Substitutions in a nanobody against a cyclic diguanosine monophosphate-binding protein

The target is a cyclic diguanosine monophosphate-binding protein from Oceanospirillales: MEDTRRFTRLPVTLNASLVFPDQTIDGEVHDLSLKGALMLCFSAAIPPDWRGHDGMLNLELNDGELALTMLVRIAHVEDHYTGLEFLEMGIDTISHLRRLVELNLGAEDVLQRELGMLWDNRN

The starting nanobody, numbered sequentially along its chain, is: QVQLQESGGGLVQAGGSLRLSCAASGSISSISNMGWYRQAPGKQRELLASITNSGSTKYADSVKDRFTISRDNAKNTVYLQINSLKPEDTAVYYCNSVNFWGFRIEDNYWGQGTQVTVSS

Folding the sequences together gives this model.
Amino acid sequence: MEDTRRFTRLPVTLNASLVFPDQTIDGEVHDLSLKGALMLCFSAAIPPDWRGHDGMLNLELNDGELALTMLVRIAHVEDHYTGLEFLEMGIDTISHLRRLVELNLGAEDVLQRELGMLWDNRN
Amino acid sequence: QVQLQESGGGLVQAGGSLRLSCAASGSISSISNMGWYRQAPGKQRELLASITNSGSTKYADSVKDRFTISRDNAKNTVYLQINSLKPEDTAVYYCNSVNFWGFRIEDNYWGQGTQVTVSS
């Protein structure tokens, strides 16, 4: 049985850094959901053989006044774009992500209905 | 299919300026994020500037005071104004367009490049 509902996709432009034990890669997240992110890795491209490796993603909100941190796994790499799957995040991080989605949709009652219906944007 | 065509390159003296253009054509109903890259001989391709569909921009530190990316969505064209050019800016300049779905790249298009040569 396949779940046809999906989390709301949020086209964003957020400064971000992806941290590994020996290096940090700076960039910008261009697509975001509660399950993952698409990041443009500005300072260096992620090598394709790093698929499946884990790192820490830092997202900057409000011009750097708020940072969200989550454990992520590299799901795919294409040139300077890297798809990240969220593995772990705290309750505070989840709350801020939901609020970010709410603010960018511009309609809190619409957002509540979409979240309550388990959003499906494939159709 | 989307096709990208760069133009505006050429030979210019140090201190000069050029305006590069990247025109998108073909099945362009899904214009998304665009970027400018360059590659000098024997070097890795480097990302210089990006612009999102909504117009947000980001620049590499090495060029942020001299380069400006912009887009005209009505013309499906992205521009790179490159000022105060230095000999180390000599490279082939490429534009790139990506579309994504489910935080994966669906389409990744590259132009064929335009040569910029800066003489002293």

All structures and binding effects described here are predicted by computation, not measured.

Round 1 makes I105V in the binder's CDR3, where Ile105 rests against target Leu38, Glu78 and Tyr81. The substitution is predicted to stabilize the complex and enters the baseline. Valine keeps Glu78 and Tyr81 and adds a backbone hydrogen bond to target His76, while binder Phe103 picks up target Thr4 and Ser33. The shorter side chain may let the loop settle differently.

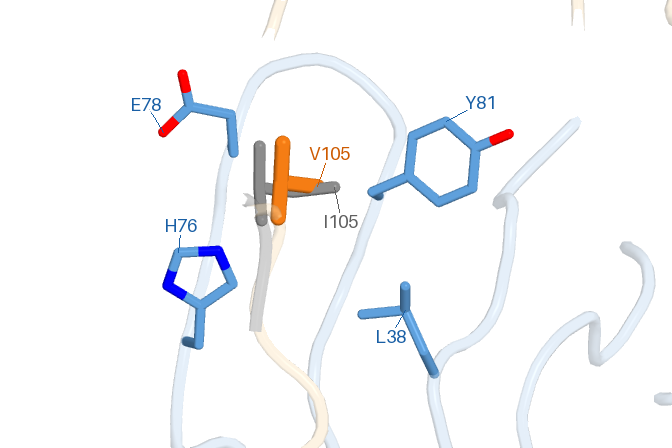
I105V near target Leu38, His76, Glu78 and Tyr81, with the old side chain gray, the new one orange and target residues blue. Only one of the repeated predictions is pictured each time, with dashes for its possible hydrogen bonds; the description keeps to bonds found in a majority of the models.

Round 2 combines S32A in CDR1 with F100V and F103G in CDR3. Ser32 has no lasting contact, Phe100 meets target His30, Asp31, Leu38 and Tyr81, and Phe103 meets target Thr4, Arg9, Leu32, Ser33, Gly36 and Ala37. The modelled interaction gets stronger, and all three are kept. Ala32 stays free, Val100 retains Asp31 and Leu38, and the Gly103 backbone hydrogen-bonds to Asp31. Binder Ser56 loosens from target Thr13, and the His76 bond disappears. Shedding bulky rings may ease the fit, though no single substitution can be credited.

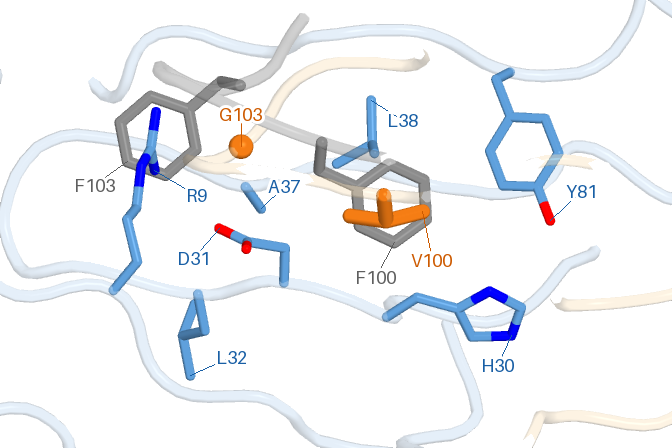
F103G and F100V with target Arg9, His30, Asp31, Leu32, Ala37, Leu38 and Tyr81.

Round 3 tries T52S, G102N and N108H. In CDR2, Thr52 lies against target His30; in CDR3, Gly102 grazes target Arg5, Arg9 and Asp31, and Asn108 hydrogen-bonds to target Glu78 and Asp79. The predicted effect is strongly negative, and the baseline stands. No reliable binding arrangement emerges. Histidine may fail to reproduce asparagine's hydrogen bonds, but the other substitutions could contribute.

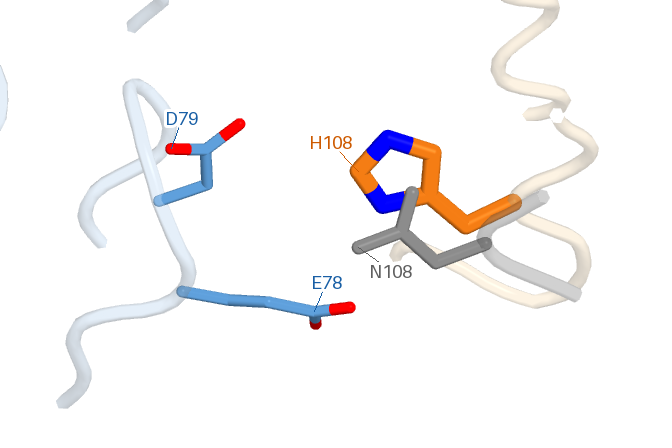
N108H beside target Glu78 and Asp79.

Round 4 pairs S56N, at a CDR2 serine that brushes target Thr13 and Glu28, with G102N, at the glycine near target Arg5, Arg9 and Asp31. The score is essentially unchanged, so neither is adopted. Asn56 meets Thr13 and hydrogen-bonds to Glu28 without evident benefit, while Asn102 remains peripheral. This makes G102N a less likely culprit in round 3.

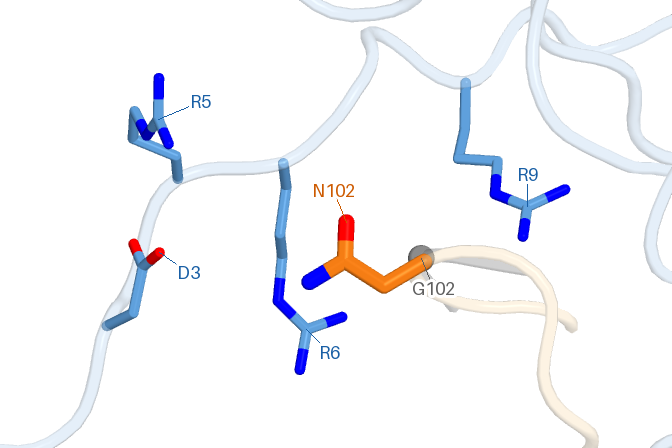
G102N with target Asp3, Arg5, Arg6 and Arg9.

Round 5 alters CDR2 with S50T, T52L and K58P. Ser50 touches target Phe42 and Thr52 touches target His30, while Lys58 hydrogen-bonds to target Asn15 and lies along Gly27, Glu28 and Phe42. By the model, this variant is far less likely to bind, and it is dropped. Thr50 shifts to target Leu40, Leu52 keeps His30, and binder Trp110 loses its packing against target Asp79. Pro58 keeps Glu28 and Phe42 but cannot supply lysine's hydrogen bond or charge, one plausible cost.

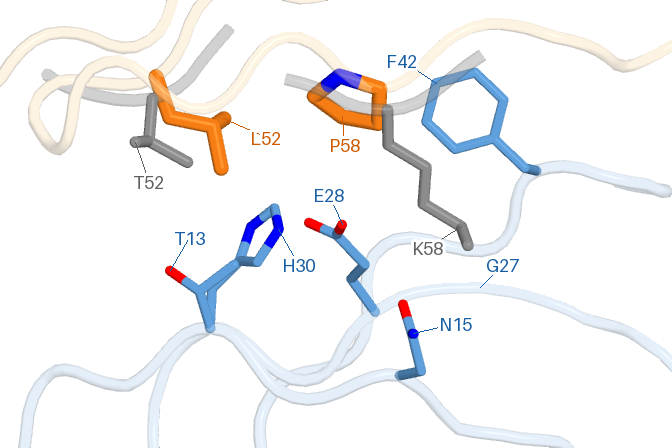
K58P and T52L with target Thr13, Asn15, Gly27, Glu28, His30 and Phe42.

Round 6 introduces G102F and G103N. Gly102 skims target Arg5, Arg9 and Asp31, and Gly103 bonds to Asp31 through its backbone. The pair is predicted to destabilize the complex greatly and is discarded. Yet Phe102 leans on both arginines, and Asn103 keeps the Asp31 bond, adds one to target His76 and touches Ala37. Contacts do not explain the loss; the loop may need glycine's conformational freedom at 103.

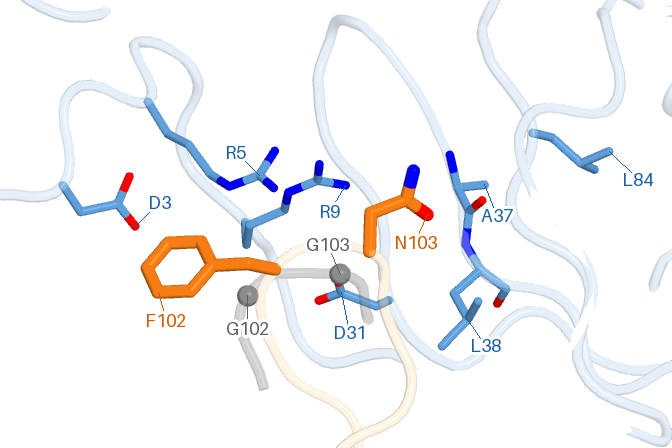
G103N and G102F with target Arg5, Arg9, Asp31, Ala37 and Leu38.

Round 7 makes G103I alone, at the glycine bonded to target Asp31. The modelled interaction gets much weaker, leaving the baseline in place. The model cannot place this binder with any certainty. Isoleucine branches next to the backbone and probably restricts the shapes the loop can take.

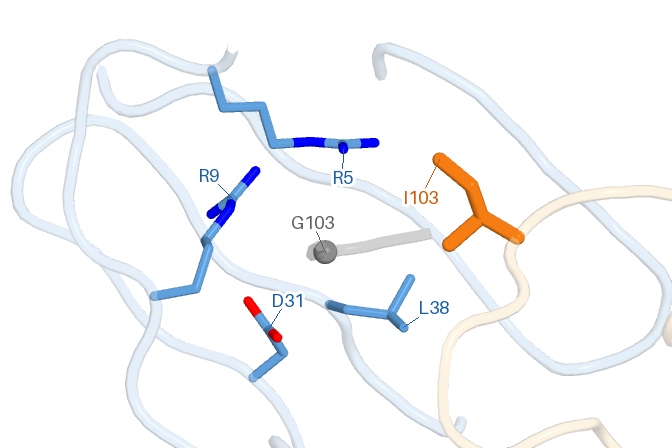
G103I, overlaid on the earlier design's pose, with target Arg5, Arg9, Asp31 and Leu38.

Round 8 tests G103N by itself at that same glycine. The variant is inferior by the score, though less so than in round 6, and is set aside. Asn103 makes backbone hydrogen bonds to target Asp31 and His76 and touches Gly36 and Ala37. Those contacts apparently do not repay the loss of glycine, and the comparison suggests that Phe102 added to the earlier penalty.

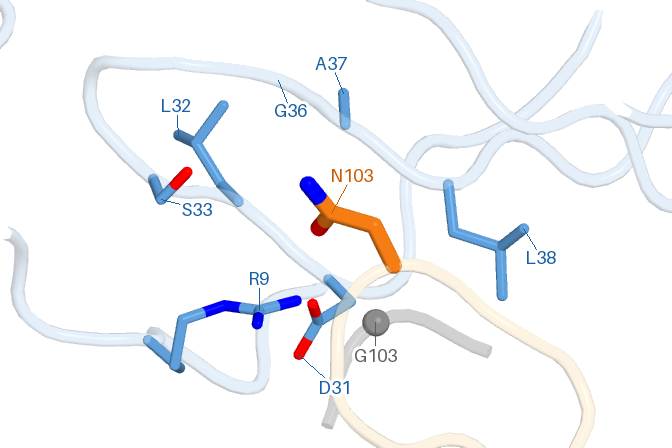
G103N with target Arg9, Asp31, Leu32, Ser33, Gly36, Ala37 and Leu38.

Round 9 joins N33S in CDR1 with V105L. Asn33 only brushes target His30 and Tyr81, whereas Val105 sits against target Glu78 and Tyr81. The predicted effect is sharply negative, and both are rejected. No dependable pose remains to inspect. Since valine also outscores isoleucine, room at 105 may be limited, although N33S is not ruled out.

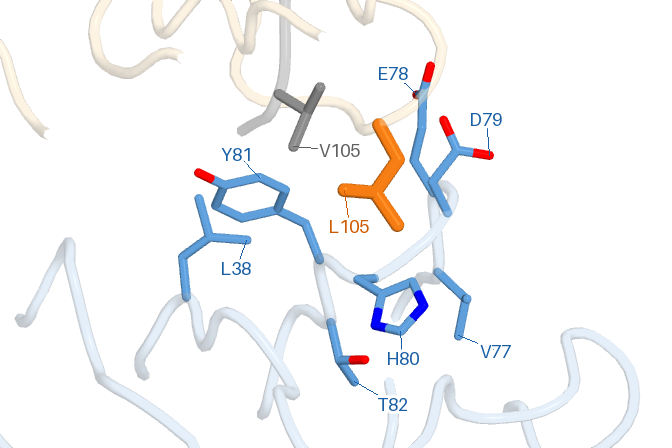
V105L, overlaid on the earlier design's pose, with target Leu38, Glu78, Asp79, His80 and Tyr81.

Round 10 applies S50M, at the serine against target Phe42, and G102Y, at the glycine skirting target Arg5, Arg9 and Asp31. The variant is far inferior by the score and goes no further. Met50 trades Phe42 for target Leu40. Tyr102 hydrogen-bonds to target Glu2 and binder Asn33 to target Tyr81, but binder Lys58 loses its bond to target Asn15. The added bulk may shift the binder out of register.

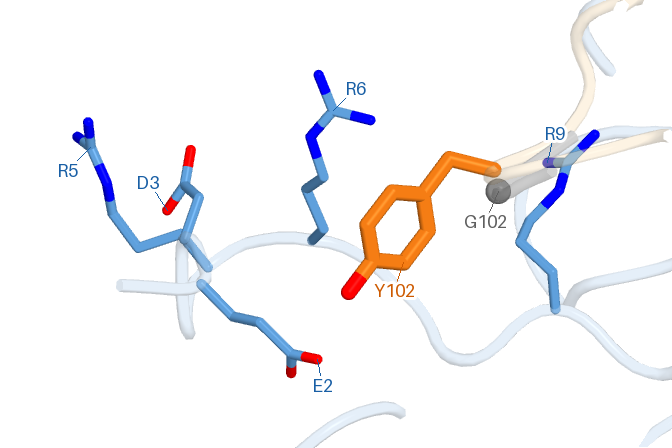
G102Y with target Glu2, Asp3, Arg5, Arg6 and Arg9.

Round 11 makes V100P and R104G in CDR3. Val100 contacts target Asp31 and Leu38, and Arg104 lies against target Arg5 despite their shared positive charge. The model finds binding much less likely, so the baseline holds. The pose becomes too uncertain to read. Proline stiffens a backbone and glycine loosens it, so either could reshape the loop, outweighing any relief from charge repulsion.

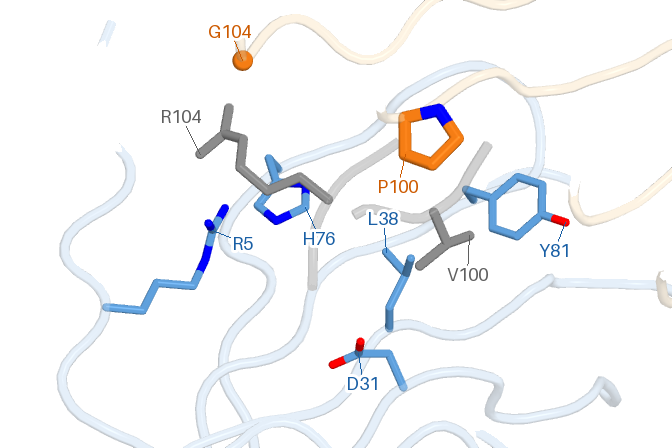
V100P and R104G, overlaid on the earlier design's pose, with target Arg5, Asp31, Leu38, His76 and Tyr81.

Round 12 tries N53G at a CDR2 asparagine with no persistent target contact. The predicted effect is about neutral, and the substitution is not retained. Gly53 also stays clear of the target, which probably explains the indifference.

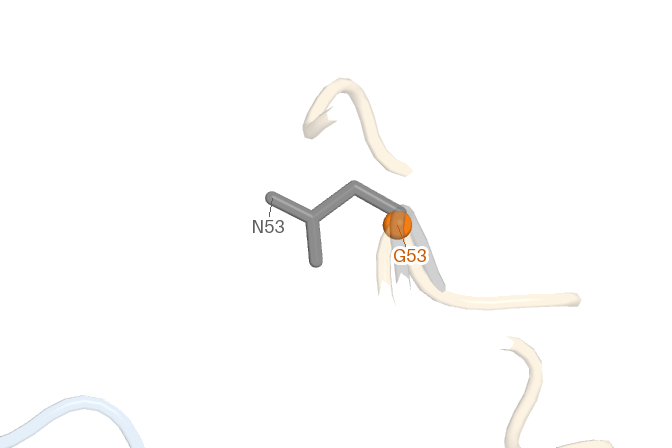
N53G, with the old binder overlaid on the new pose and no target residue near enough to draw.

Round 13 makes S50W, replacing the serine beside target Phe42. The modelled interaction weakens, and serine stays. Trp50 reaches target Leu40 and Tyr81, and binder Val100 also gains Tyr81, but position 50 loses Phe42. The large ring may disturb the fit more than its new contacts help.

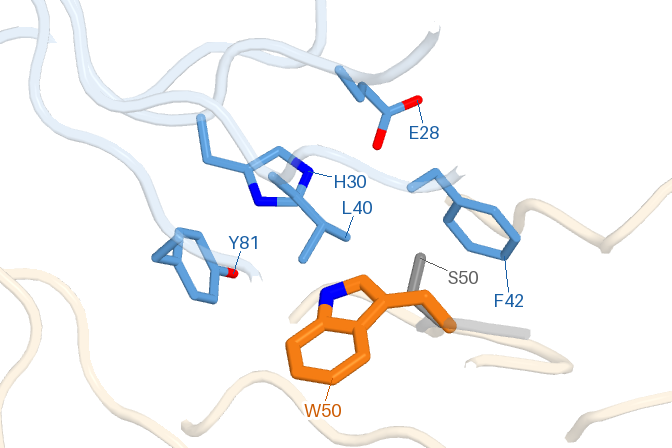
S50W with target Glu28, His30, Leu40, Phe42 and Tyr81.

Round 14 puts S50D at the same Phe42 contact. The score hardly moves, and the baseline is unchanged. Asp50 keeps target Phe42 and adds Leu40, perhaps offsetting repulsion from target Glu28. Threonine, methionine and tryptophan all lose Phe42 in poorer-scoring designs, which suggests that this contact matters.

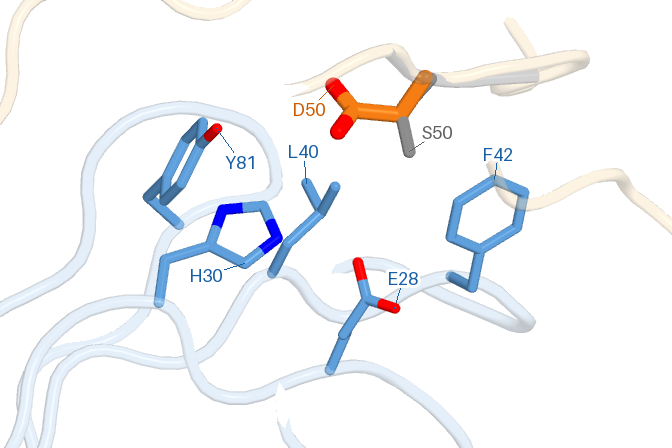
S50D with target Glu28, His30, Leu40, Phe42 and Tyr81.

Round 15 combines W101R and E106D, at CDR3 positions that make no sustained target contact. The pair is predicted to stabilize the complex and joins the baseline. Neither new residue touches the target consistently, so contacts do not explain the gain. Loop shape or longer-range electrostatics could be responsible.

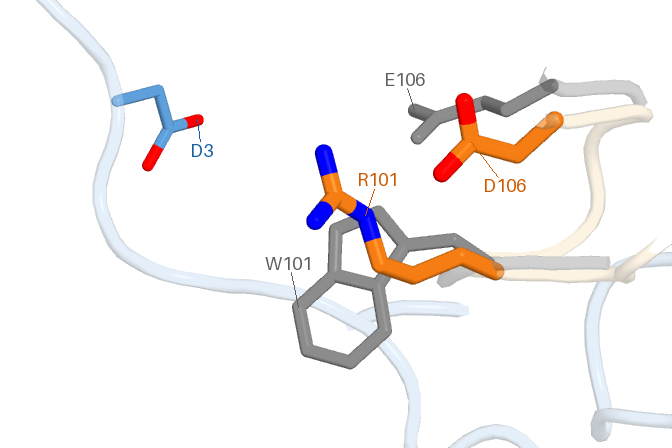
W101R and E106D with target Asp3.

Round 16 makes V98I, G103T and R104S in CDR3. In this baseline, Val98 rests on target Tyr81, Gly103 skims target Arg9, Asp31, Leu38 and His76, and Arg104 lies against His76. The modelled interaction gets far weaker, and all three are discarded. No trustworthy pose is found. Threonine branches like the isoleucine of round 7, making position 103 a suspect, though the effects cannot be separated.

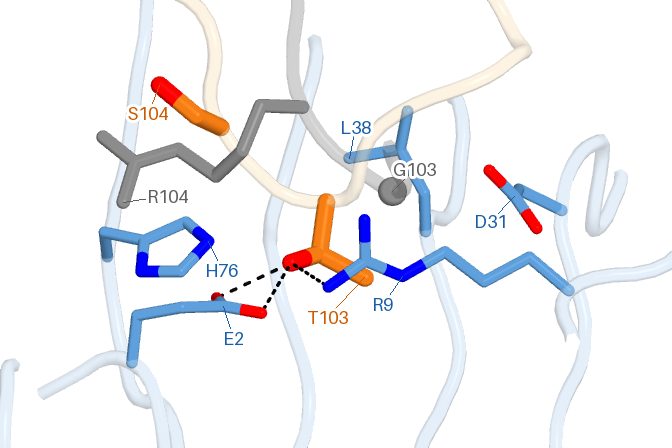
G103T and R104S with target Glu2, Arg9, Asp31, Leu38 and His76.

The best design is the round 15 baseline, carrying S32A, F100V, W101R, F103G, I105V and E106D. It is far superior to the start by the score, and its interface is predicted with confidence: QVQLQESGGGLVQAGGSLRLSCAASGSISSIANMGWYRQAPGKQRELLASITNSGSTKYADSVKDRFTISRDNAKNTVYLQINSLKPEDTAVYYCNSVNVRGGRVDDNYWGQGTQVTVSS

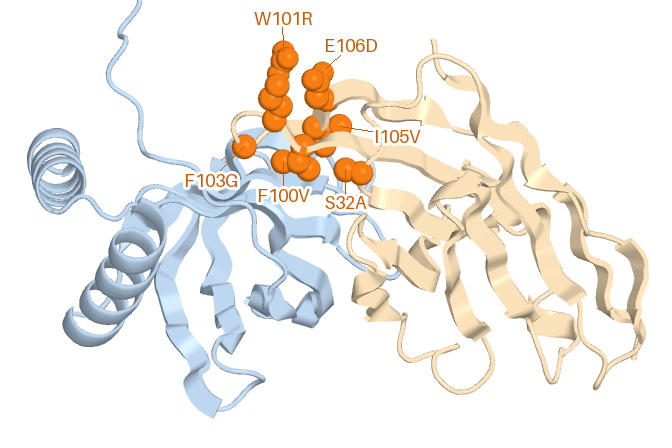
The final complex, with the target pale blue, the binder pale orange and side chains that differ from the start as orange spheres.

Against this target, the predictions favor a CDR3 with compact hydrophobic contacts: binder Val98 on target Tyr81, Val100 on Asp31 and Leu38, and Val105 on Glu78 and Tyr81. They favor glycine at binder position 103, and the best design keeps Arg104 against target His76. Binder Asn108 and Trp110 supply hydrogen-bonding side chains to the target's acidic Glu78 and Asp79.

Elsewhere, the modelled interface uses the long, positive binder Lys58, which hydrogen-bonds to target Asn15 and forms a salt bridge with Asp26. In the framework, aromatic Tyr37 meets target His80, and hydrophobic Leu47 covers Leu40, Phe42 and His80, supported by backbone hydrogen bonds from Arg45 to His80 and Leu47 to Ser43.

The predictions favor a small residue at 50 and, as a pair, Arg101 and Asp106. They argue against tryptophan at 50, against replacing Gly103 and, less certainly, against aromatic rings at 102, larger side chains at 105 or proline at 58 and 100. Additional contacts alone do not reliably improve predicted binding.